# A minibinder for an unannotated Verrucomicrobiota protein

Our target was an unannotated protein from Verrucomicrobiota, possibly just one domain of it.

Target sequence: MNPLSRLFKRKPKETWYPNPFEEGERYRVTKTILGDFDKIIEGTELTYQSTGHSSYDGYIGFFFNDSEGNQRRWDIDESWDPIERFEGLFTKLTP

Starting binder: SIAAEIREALREFKELLEELEEDLEALRDRIPASMLQRGQGKLRNGRQFIALAEENVADPGLNREQLETVLYNAEKFAAKVEAFRAELRRQ

A model of the two together, with the target as the first chain:
């Protein structure tokens, strides 16, 4: 009880958007993503790597590798972007 | 045109970033270091955003819906910088 109680008293970072991506899964971009920091063309295939949350900048960054090994990113603002802006951007690829 | 709206929004955003940079310089020694770092991050991120947005608005392959997204992003970023500047004025 004490370790968990201490964590709650420290006010751990609030839950942000449910992560729509699963670790290591592959996705196809179904509409060109015009993010603040990266443009990802429709049809690009991505492997999801991780999510980073920056309380410093207020961004939630979703990070991927493309088929050439380049890191790609899609950033949303937790406070300013409605969740509906994620709709229709990705299709999960099945093996 | 939507491209003209984007270019105007980006021009205004560049001016806003210059004003933020001046605010931070004037306040550098009188605000918390974390707040200074947040402001410097907005300058760095804002300039990176502008470079990409200018490339996108000049891209003949983008349709109107895509350009509307660029405009939305520019207006959102400007609002975030304005909100941060308001926070600075309360220090």
């Amino acid at each position: 009880m004490n370790p968990l109680s201490r964590l709650f008293k420290r006010k751990p970072k609030e839950t942000w958007y449910p992560n729509p991506f699963e670790e290591g899964e592959r996705y196809r971009v179904t509409k060109t993503i015009l993010g603040d920091f990266d443009k990802i063309i429709e049809g690009t295939e991505l492997t999801y790597q991780s999510t980073g949350h920056s309380s410093y900048d207020g961004y939630i960054g979703f990070f991927f590798n493309d088929s050439e090994g380049n890191q790609r990113r899609w950033d949303i603002d937790e406070s300013w972007d409605p969740i509906e802006r994620f709709e229709g951007l990705f299709t999960k690829l099945t093996p | 045109s939507i491209a003209a709206e984007i270019r105007e929004a980006l021009r205004e955003f560049k001016e806003l970033l210059e004003e933020l940079e001046e605010d931070l310089e004037a306040l550098r020694d009188r605000i918390p270091a974390s707040m200074l770092q947040r402001g410097q991050g907005k300058l760095r991120n804002g300039r990176q955003f502008i470079a990409l947005a200018e490339e996108n608005v000049a891209d003949p392959g983008l349709n109107r819906e895509q350009l509307e997204t660029v405009l939305y992003n520019a207006e959102k970023f400007a609002a975030k910088v304005e909100a941060f500047r308001a926070e600075l004025r309360r220090q």

Every structure and binding effect here was computed rather than measured, and could be mistaken.

## The two ends of the binding face

Here's what Q37F+L62I did in round 1: it left predicted affinity about unchanged. On the binder's helix 2, phenylalanine lay against the target's Y56, just as glutamine had. In the binder's loop, isoleucine only grazed the target's L34, where leucine had rested against it. An aromatic partner for Y56 sounds attractive, but this pair offered no net gain, so the starting design remained the parent.

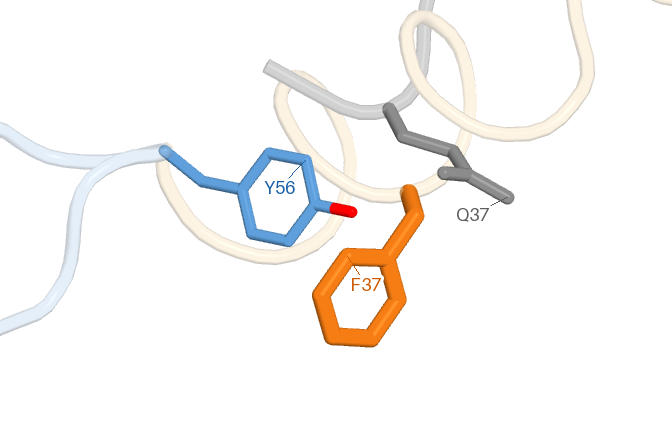
Q37F beside the target's Y56, with the old side chain gray, the new one orange and target residues blue, as in all the close-ups. In every panel, a dashed line is a polar contact in that particular model; the text counts only contacts that most of the models share.

Round 2 brought N56L+Y72F, and the binder was predicted to bind much as before. Leucine traded a hydrogen bond to the target's K39 for nonpolar contact with K39 and L34. On helix 3, removing the tyrosine hydroxyl cost hydrogen bonds to the target's D81 and W80 backbone, while the ring stayed against R85. Those bonds were apparently dispensable, or compensated for. We kept the parent.

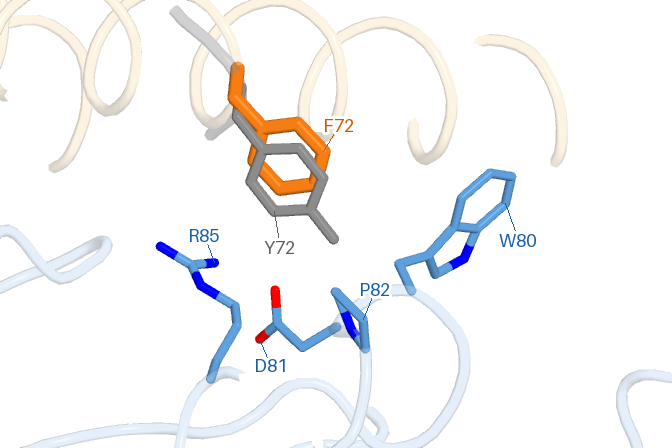
Y72F with the target's W80, D81, P82 and R85.

With L62K+F77E, in round 3, the modelled grip got worse. Lysine gave up the contact with the target's L34. The binder's F77 had leaned on the target's F37, whereas glutamate sat close to D36. Putting one carboxylate beside another probably hurt, though the lost nonpolar contacts could also have mattered.

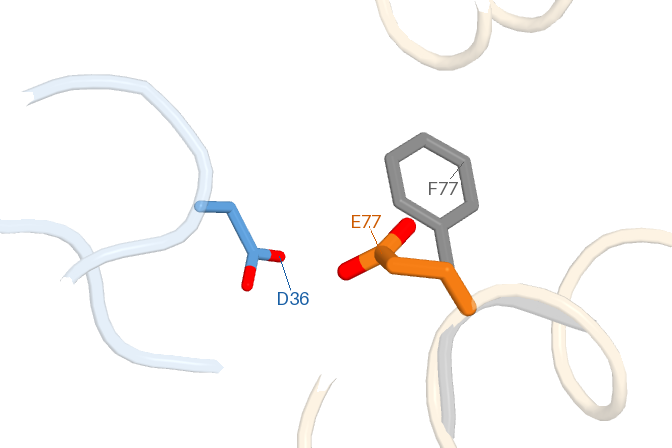
F77E near the target's D36, with the old binder laid onto the new pose.

In round 4, R44M+N73Y appeared detrimental to predicted binding. Neither residue at binder position 44 held on to the target. Tyrosine at 73 kept the asparagine's hydrogen bond to the target's L34 backbone and spread across L34, G35 and D36. But the binder's F49, L62 and T69 lost their contacts with that stretch, so perhaps the ring crowded out its neighbors.

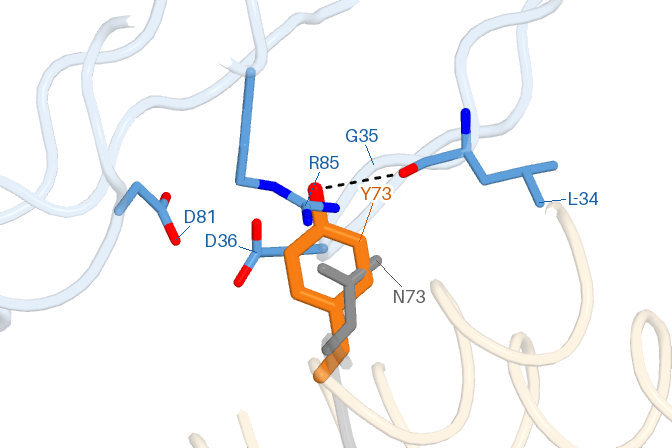
N73Y with the target's L34, G35, D36, D81 and R85.

What did Q37M+Y72F do in round 5? It raised predicted affinity, and this design became the parent. Methionine took over the glutamine's contact with the target's Y56, and a flexible, nonpolar chain plausibly suits an aromatic face. Phenylalanine again shed the tyrosine's hydrogen bonds, this time only brushing the target's R85. It's tempting to credit methionine, since we had seen Y72F in a neutral pair, but neither substitution was tried alone.

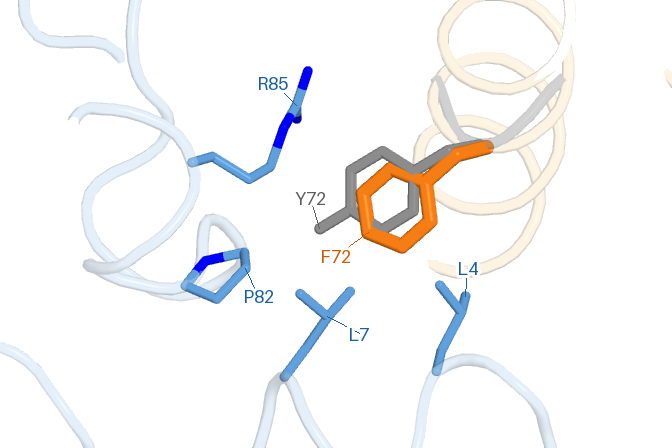
Y72F with the target's L4, L7, P82 and R85, the old binder laid onto the new pose.

## The L34–K39 loop and the W80 patch

Round 6 introduced L52M+Q66L, and the binder was expected to bind far less readily. The binder's L52 had sat against the target's F37 and D38; methionine shifted to D36 and F37. Leucine at 66 kept the glutamine's contact with the target's L34 and added T32, while the binder's L62 let go of L34. Such modest rearrangements don't readily explain so large a drop.

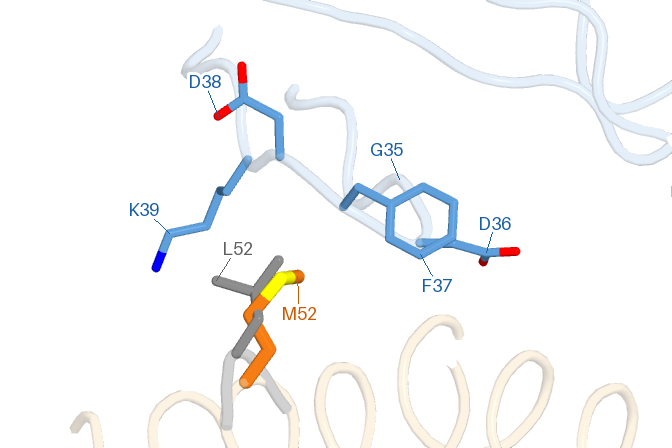
L52M with the target's G35, D36, F37, D38 and K39.

With F72N+K80F, in round 7, the predicted grip was far worse. Asparagine lost even the ring's light touch on the target's R85. The binder's K80 had been busy: it formed a salt bridge with the target's D77, hydrogen-bonded to Y59 and lay against W80. Phenylalanine, lacking a charged tip, moved to D57 and G58, and the whole pose shifted. Losing that lysine anchor was a plausible cause.

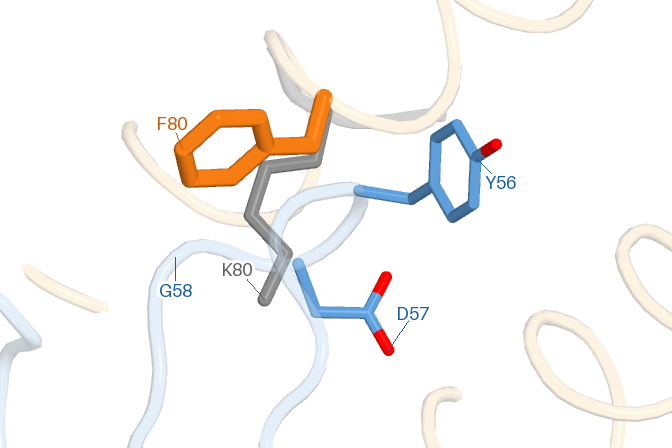
K80F with the target's Y56, D57 and G58, the old binder laid onto the new pose.

D59E+L62E, in round 8, appeared severely detrimental to modelled binding. The binder's D59 had been paired with the target's K39, but the longer glutamate found no steady partner. Instead, E62 took up that salt bridge, abandoning the leucine's contact with the target's L34. So supplying an acid for K39 wasn't enough; its placement, or the nonpolar cover on L34, seemed to matter too.

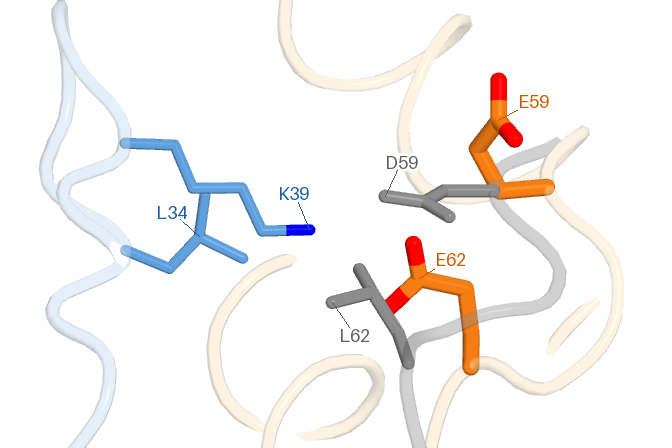
L62E and D59E with the target's L34 and K39.

Here's what F72V+N73D did in round 9: it sharply lowered predicted affinity. Valine fell out of contact with the target. In this parent, N73 hydrogen-bonded to the target's R85 and L34 backbone. Aspartate made a salt bridge with R85, but lost the backbone bond and sat near the target's D36. Repulsion there may have outweighed the new charge pair, with the missing ring another suspect.

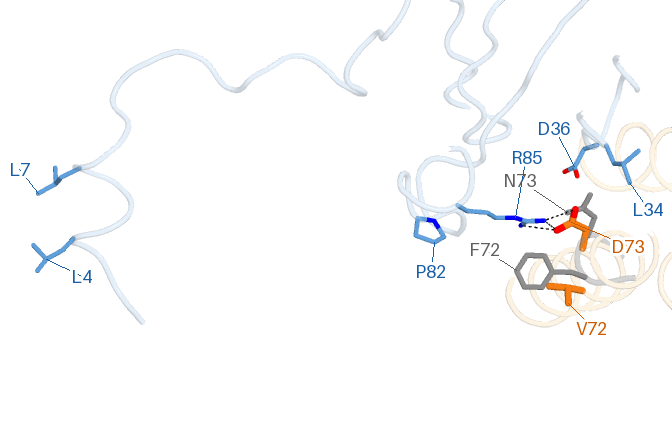
N73D and F72V with the target's L4, L7, L34, D36, P82 and R85.

After F49V+E75A, in round 10, the binder was predicted to bind less readily. The ring at 49 had rested on the target's D36, while the smaller valine touched F37 instead. Alanine at 75 met the target's L4, where glutamate had made no lasting contact. Elsewhere the binder lost contacts with the target's Y56, W80 and Y59, suggesting a poorer fit across the face.

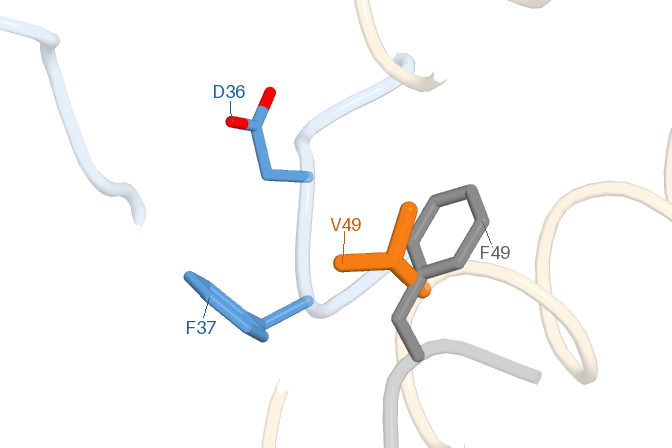
F49V with the target's D36 and F37.

With D59N+E75M, in round 11, the computed grip was much weaker. Position 75 stayed clear of the target before and after. Asparagine at 59 kept roughly the aspartate's shape without its charge, and the salt bridge to the target's K39 faded to a glancing contact. Together with round 8, that argued for keeping D59, although both rounds carried a second substitution.

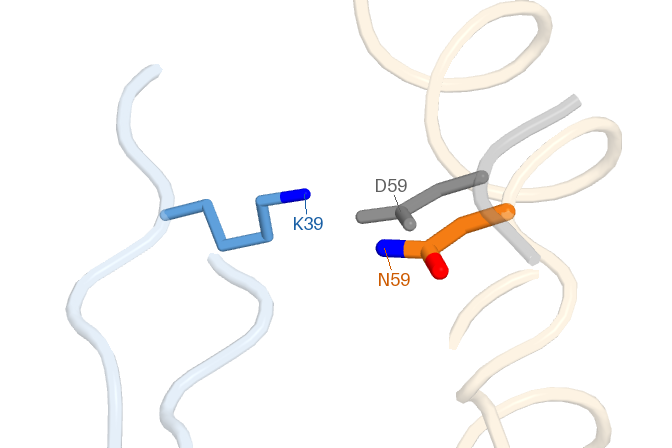
D59N beside the target's K39.

## Around the target's F37

In round 12, Q48T+F72Q appeared highly detrimental to predicted binding. Threonine still touched the target's F37, as glutamine had, but the new glutamine at 72 made no steady contact. The binder's helix 3 also lost contacts with the target's L34 and W80. Like asparagine and valine before it, glutamine at 72 came with a large loss, hinting that an aromatic ring helped seat this helix.

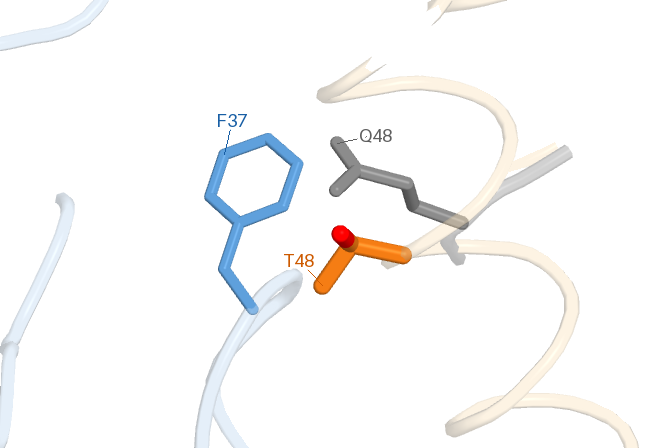
Q48T beside the target's F37.

The effect of F49N+A79L, in round 13, was a steep fall in predicted affinity. Asparagine replaced the ring's contact with the target's D36 by a hydrogen bond to its backbone. Leucine touched the target's W80, as alanine had, while the neighboring binder residue K80 lost its bond to Y59. Extra bulk beside W80 may have disturbed the fit, or the hydrogen bond may have been a poor exchange for a ring.

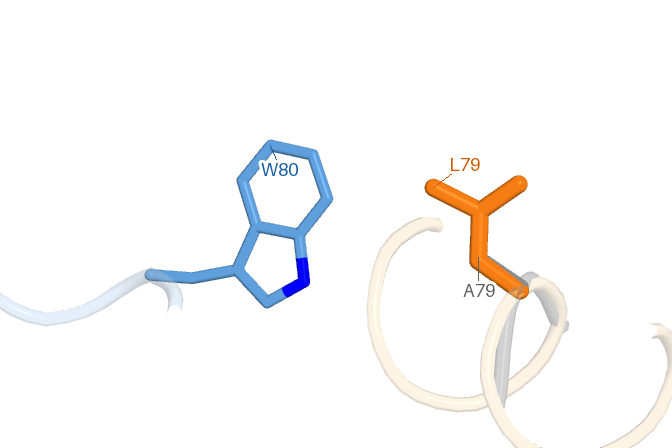
A79L beside the target's W80, with the old binder laid onto the new pose.

Round 14 brought N45A+F77Y, and the binder was modelled as binding far less readily. The binder's N45 had both touched the target's F37 and hydrogen-bonded to D57; alanine lost the bond and hardly reached the ring. Tyrosine at 77 settled against the target's F37, where this parent's phenylalanine had only skimmed D36 and Y59. The pose shifted, perhaps because N45 had helped fix its position.

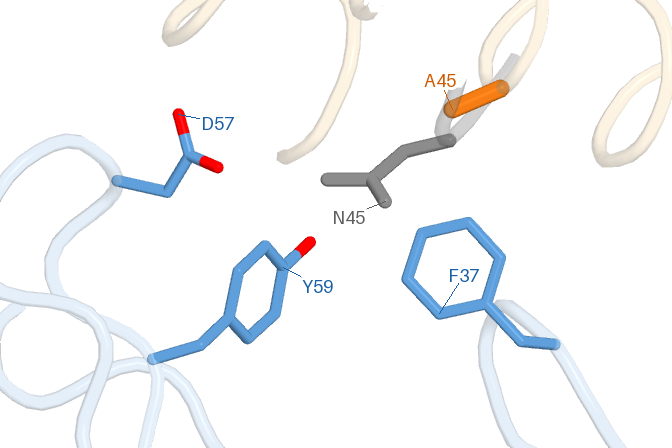
N45A with the target's F37, D57 and Y59.

With N73Y+F77L, in round 15, the predicted grip was far worse. The parent's N73 had hydrogen-bonded to the target's R85 and L34 backbone, and its F77 had lightly touched D36 and Y59. The variant couldn't be placed reliably, so we couldn't say what replaced those contacts. Tyrosine at 73 had, however, now featured in two unfavorable pairs.

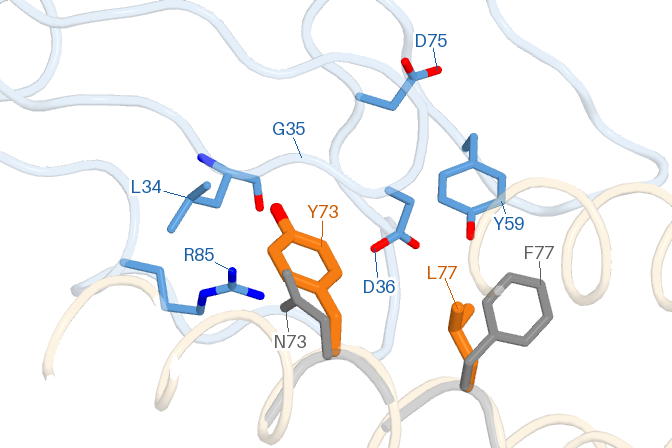
N73Y and F77L with the target's L34, G35, D36, Y59, D75 and R85, the variant laid onto the earlier design's pose.

G41N+L52F, in round 16, appeared very damaging to predicted binding. Asparagine at 41 merely grazed the target's Y56 and D57, much as glycine had grazed D57. Phenylalanine at 52 extended the leucine's contact with the target's F37 and D38 to L34, D36 and K39. Yet the binder's L62 and Q66 came off L34. Touching more of the loop may simply have meant wedging it away from other partners.

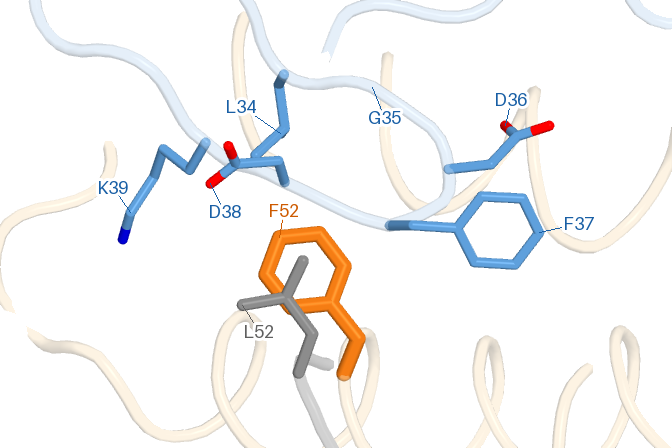
L52F with the target's L34, G35, D36, F37, D38 and K39.

## Beside the target's D36 and L34

Here's what S34Y+N73T did in round 17: it raised predicted affinity, giving us a new parent. Tyrosine at binder position 34 only brushed the target's Y56, as serine had. Threonine gave up the asparagine's hydrogen bonds to the target's R85 and L34 backbone, and just skimmed D36 and R85. But look at its neighbors: F72 now lay on the target's P82, F77 met D36, and K76 formed a salt bridge with D36. A compact residue may have let helix 3 settle, though those D36 contacts had also appeared in weaker designs, and neither substitution was isolated.

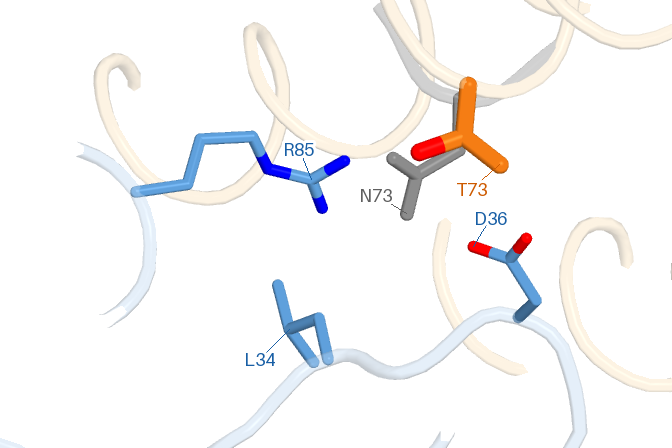
N73T with the target's L34, D36 and R85.

Given N56P+Q66F in round 18, the binder was expected to bind far less readily. Proline lost the asparagine's hydrogen bond to the target's K39, while phenylalanine kept the contact with L34 and added T32. Farther along helix 2, the binder's M37, N45 and F49 lost their usual contacts with Y56, D57 and D36. Since leucine had been tolerated at 56, proline's tendency to distort a helix was a likelier culprit than the missing bond.

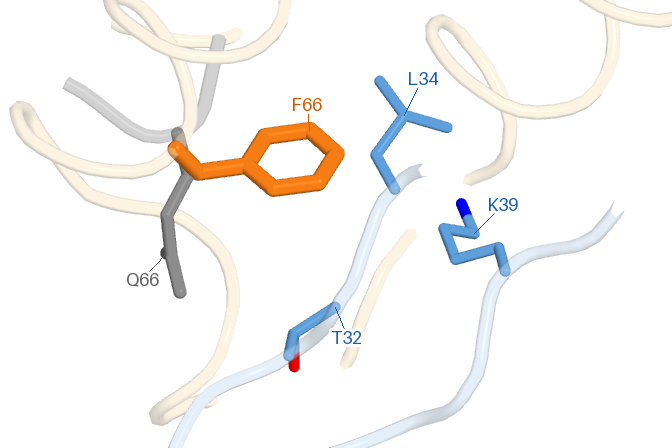
Q66F with the target's T32, L34 and K39.

With G41A+F49H, in round 19, the modelled grip was about the same, and the parent stayed. Alanine, like glycine, scarcely reached the target's D57. Histidine preserved the phenylalanine's contact with D36 and added a hydrogen bond to its backbone, while the binder's F72 slipped off P82 and R85. Set beside valine and asparagine, this suggested that a flat ring suited position 49.

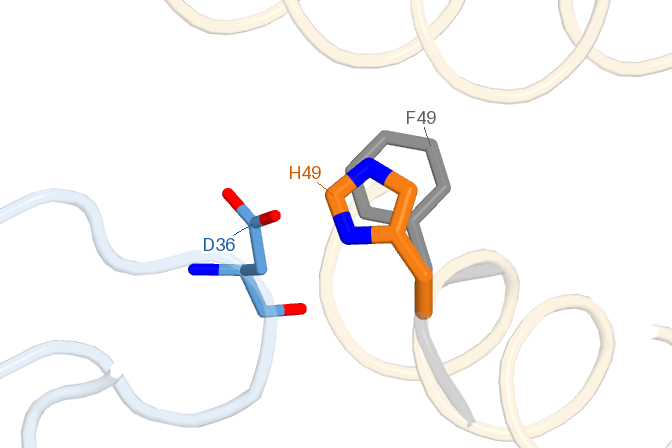
F49H beside the target's D36, with the old binder laid onto the new pose.

## The whole interface

The best design was the one from round 17, carrying S34Y+Q37M+Y72F+N73T. It was predicted to bind far better than the start, with a confidently modelled interface.

Final binder: SIAAEIREALREFKELLEELEEDLEALRDRIPAYMLMRGQGKLRNGRQFIALAEENVADPGLNREQLETVLFTAEKFAAKVEAFRAELRRQ

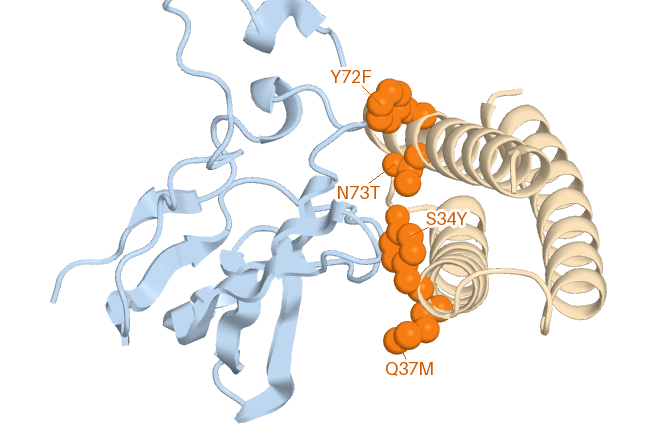
The final complex, with the target pale blue, the binder pale orange and the side chains that differ from the start as orange spheres.

So what did this target want? Substitutions always came in pairs, so preferences at single positions remain inferences. The predictions favored a binder that cradled the target's L34–K39 loop: L62, Q66 and T69 against L34, aromatic rings at 49 and 77 beside D36, and N45, Q48, L52 and F77 around F37. At the edges, they favored methionine at 37 against the target's Y56 and an aromatic ring at 72 near P82 and R85.

They also favored well-placed polar partners: the binder's N45 for the target's D57, D59 for K39, K76 for D36 and D81, and K80 for D77 and Y59. Compact side chains suited binder positions 73 and 79, with threonine and alanine in the best design.

The predictions disfavored acids at binder positions 73 or 77 near the target's D36, charged residues at 62, proline at 56, and replacing L52 or Q66 with the hydrophobic residues tried. Above all, they cautioned against adding bulk along the target's loop, where a side chain's new contacts often came with losses for its neighbors.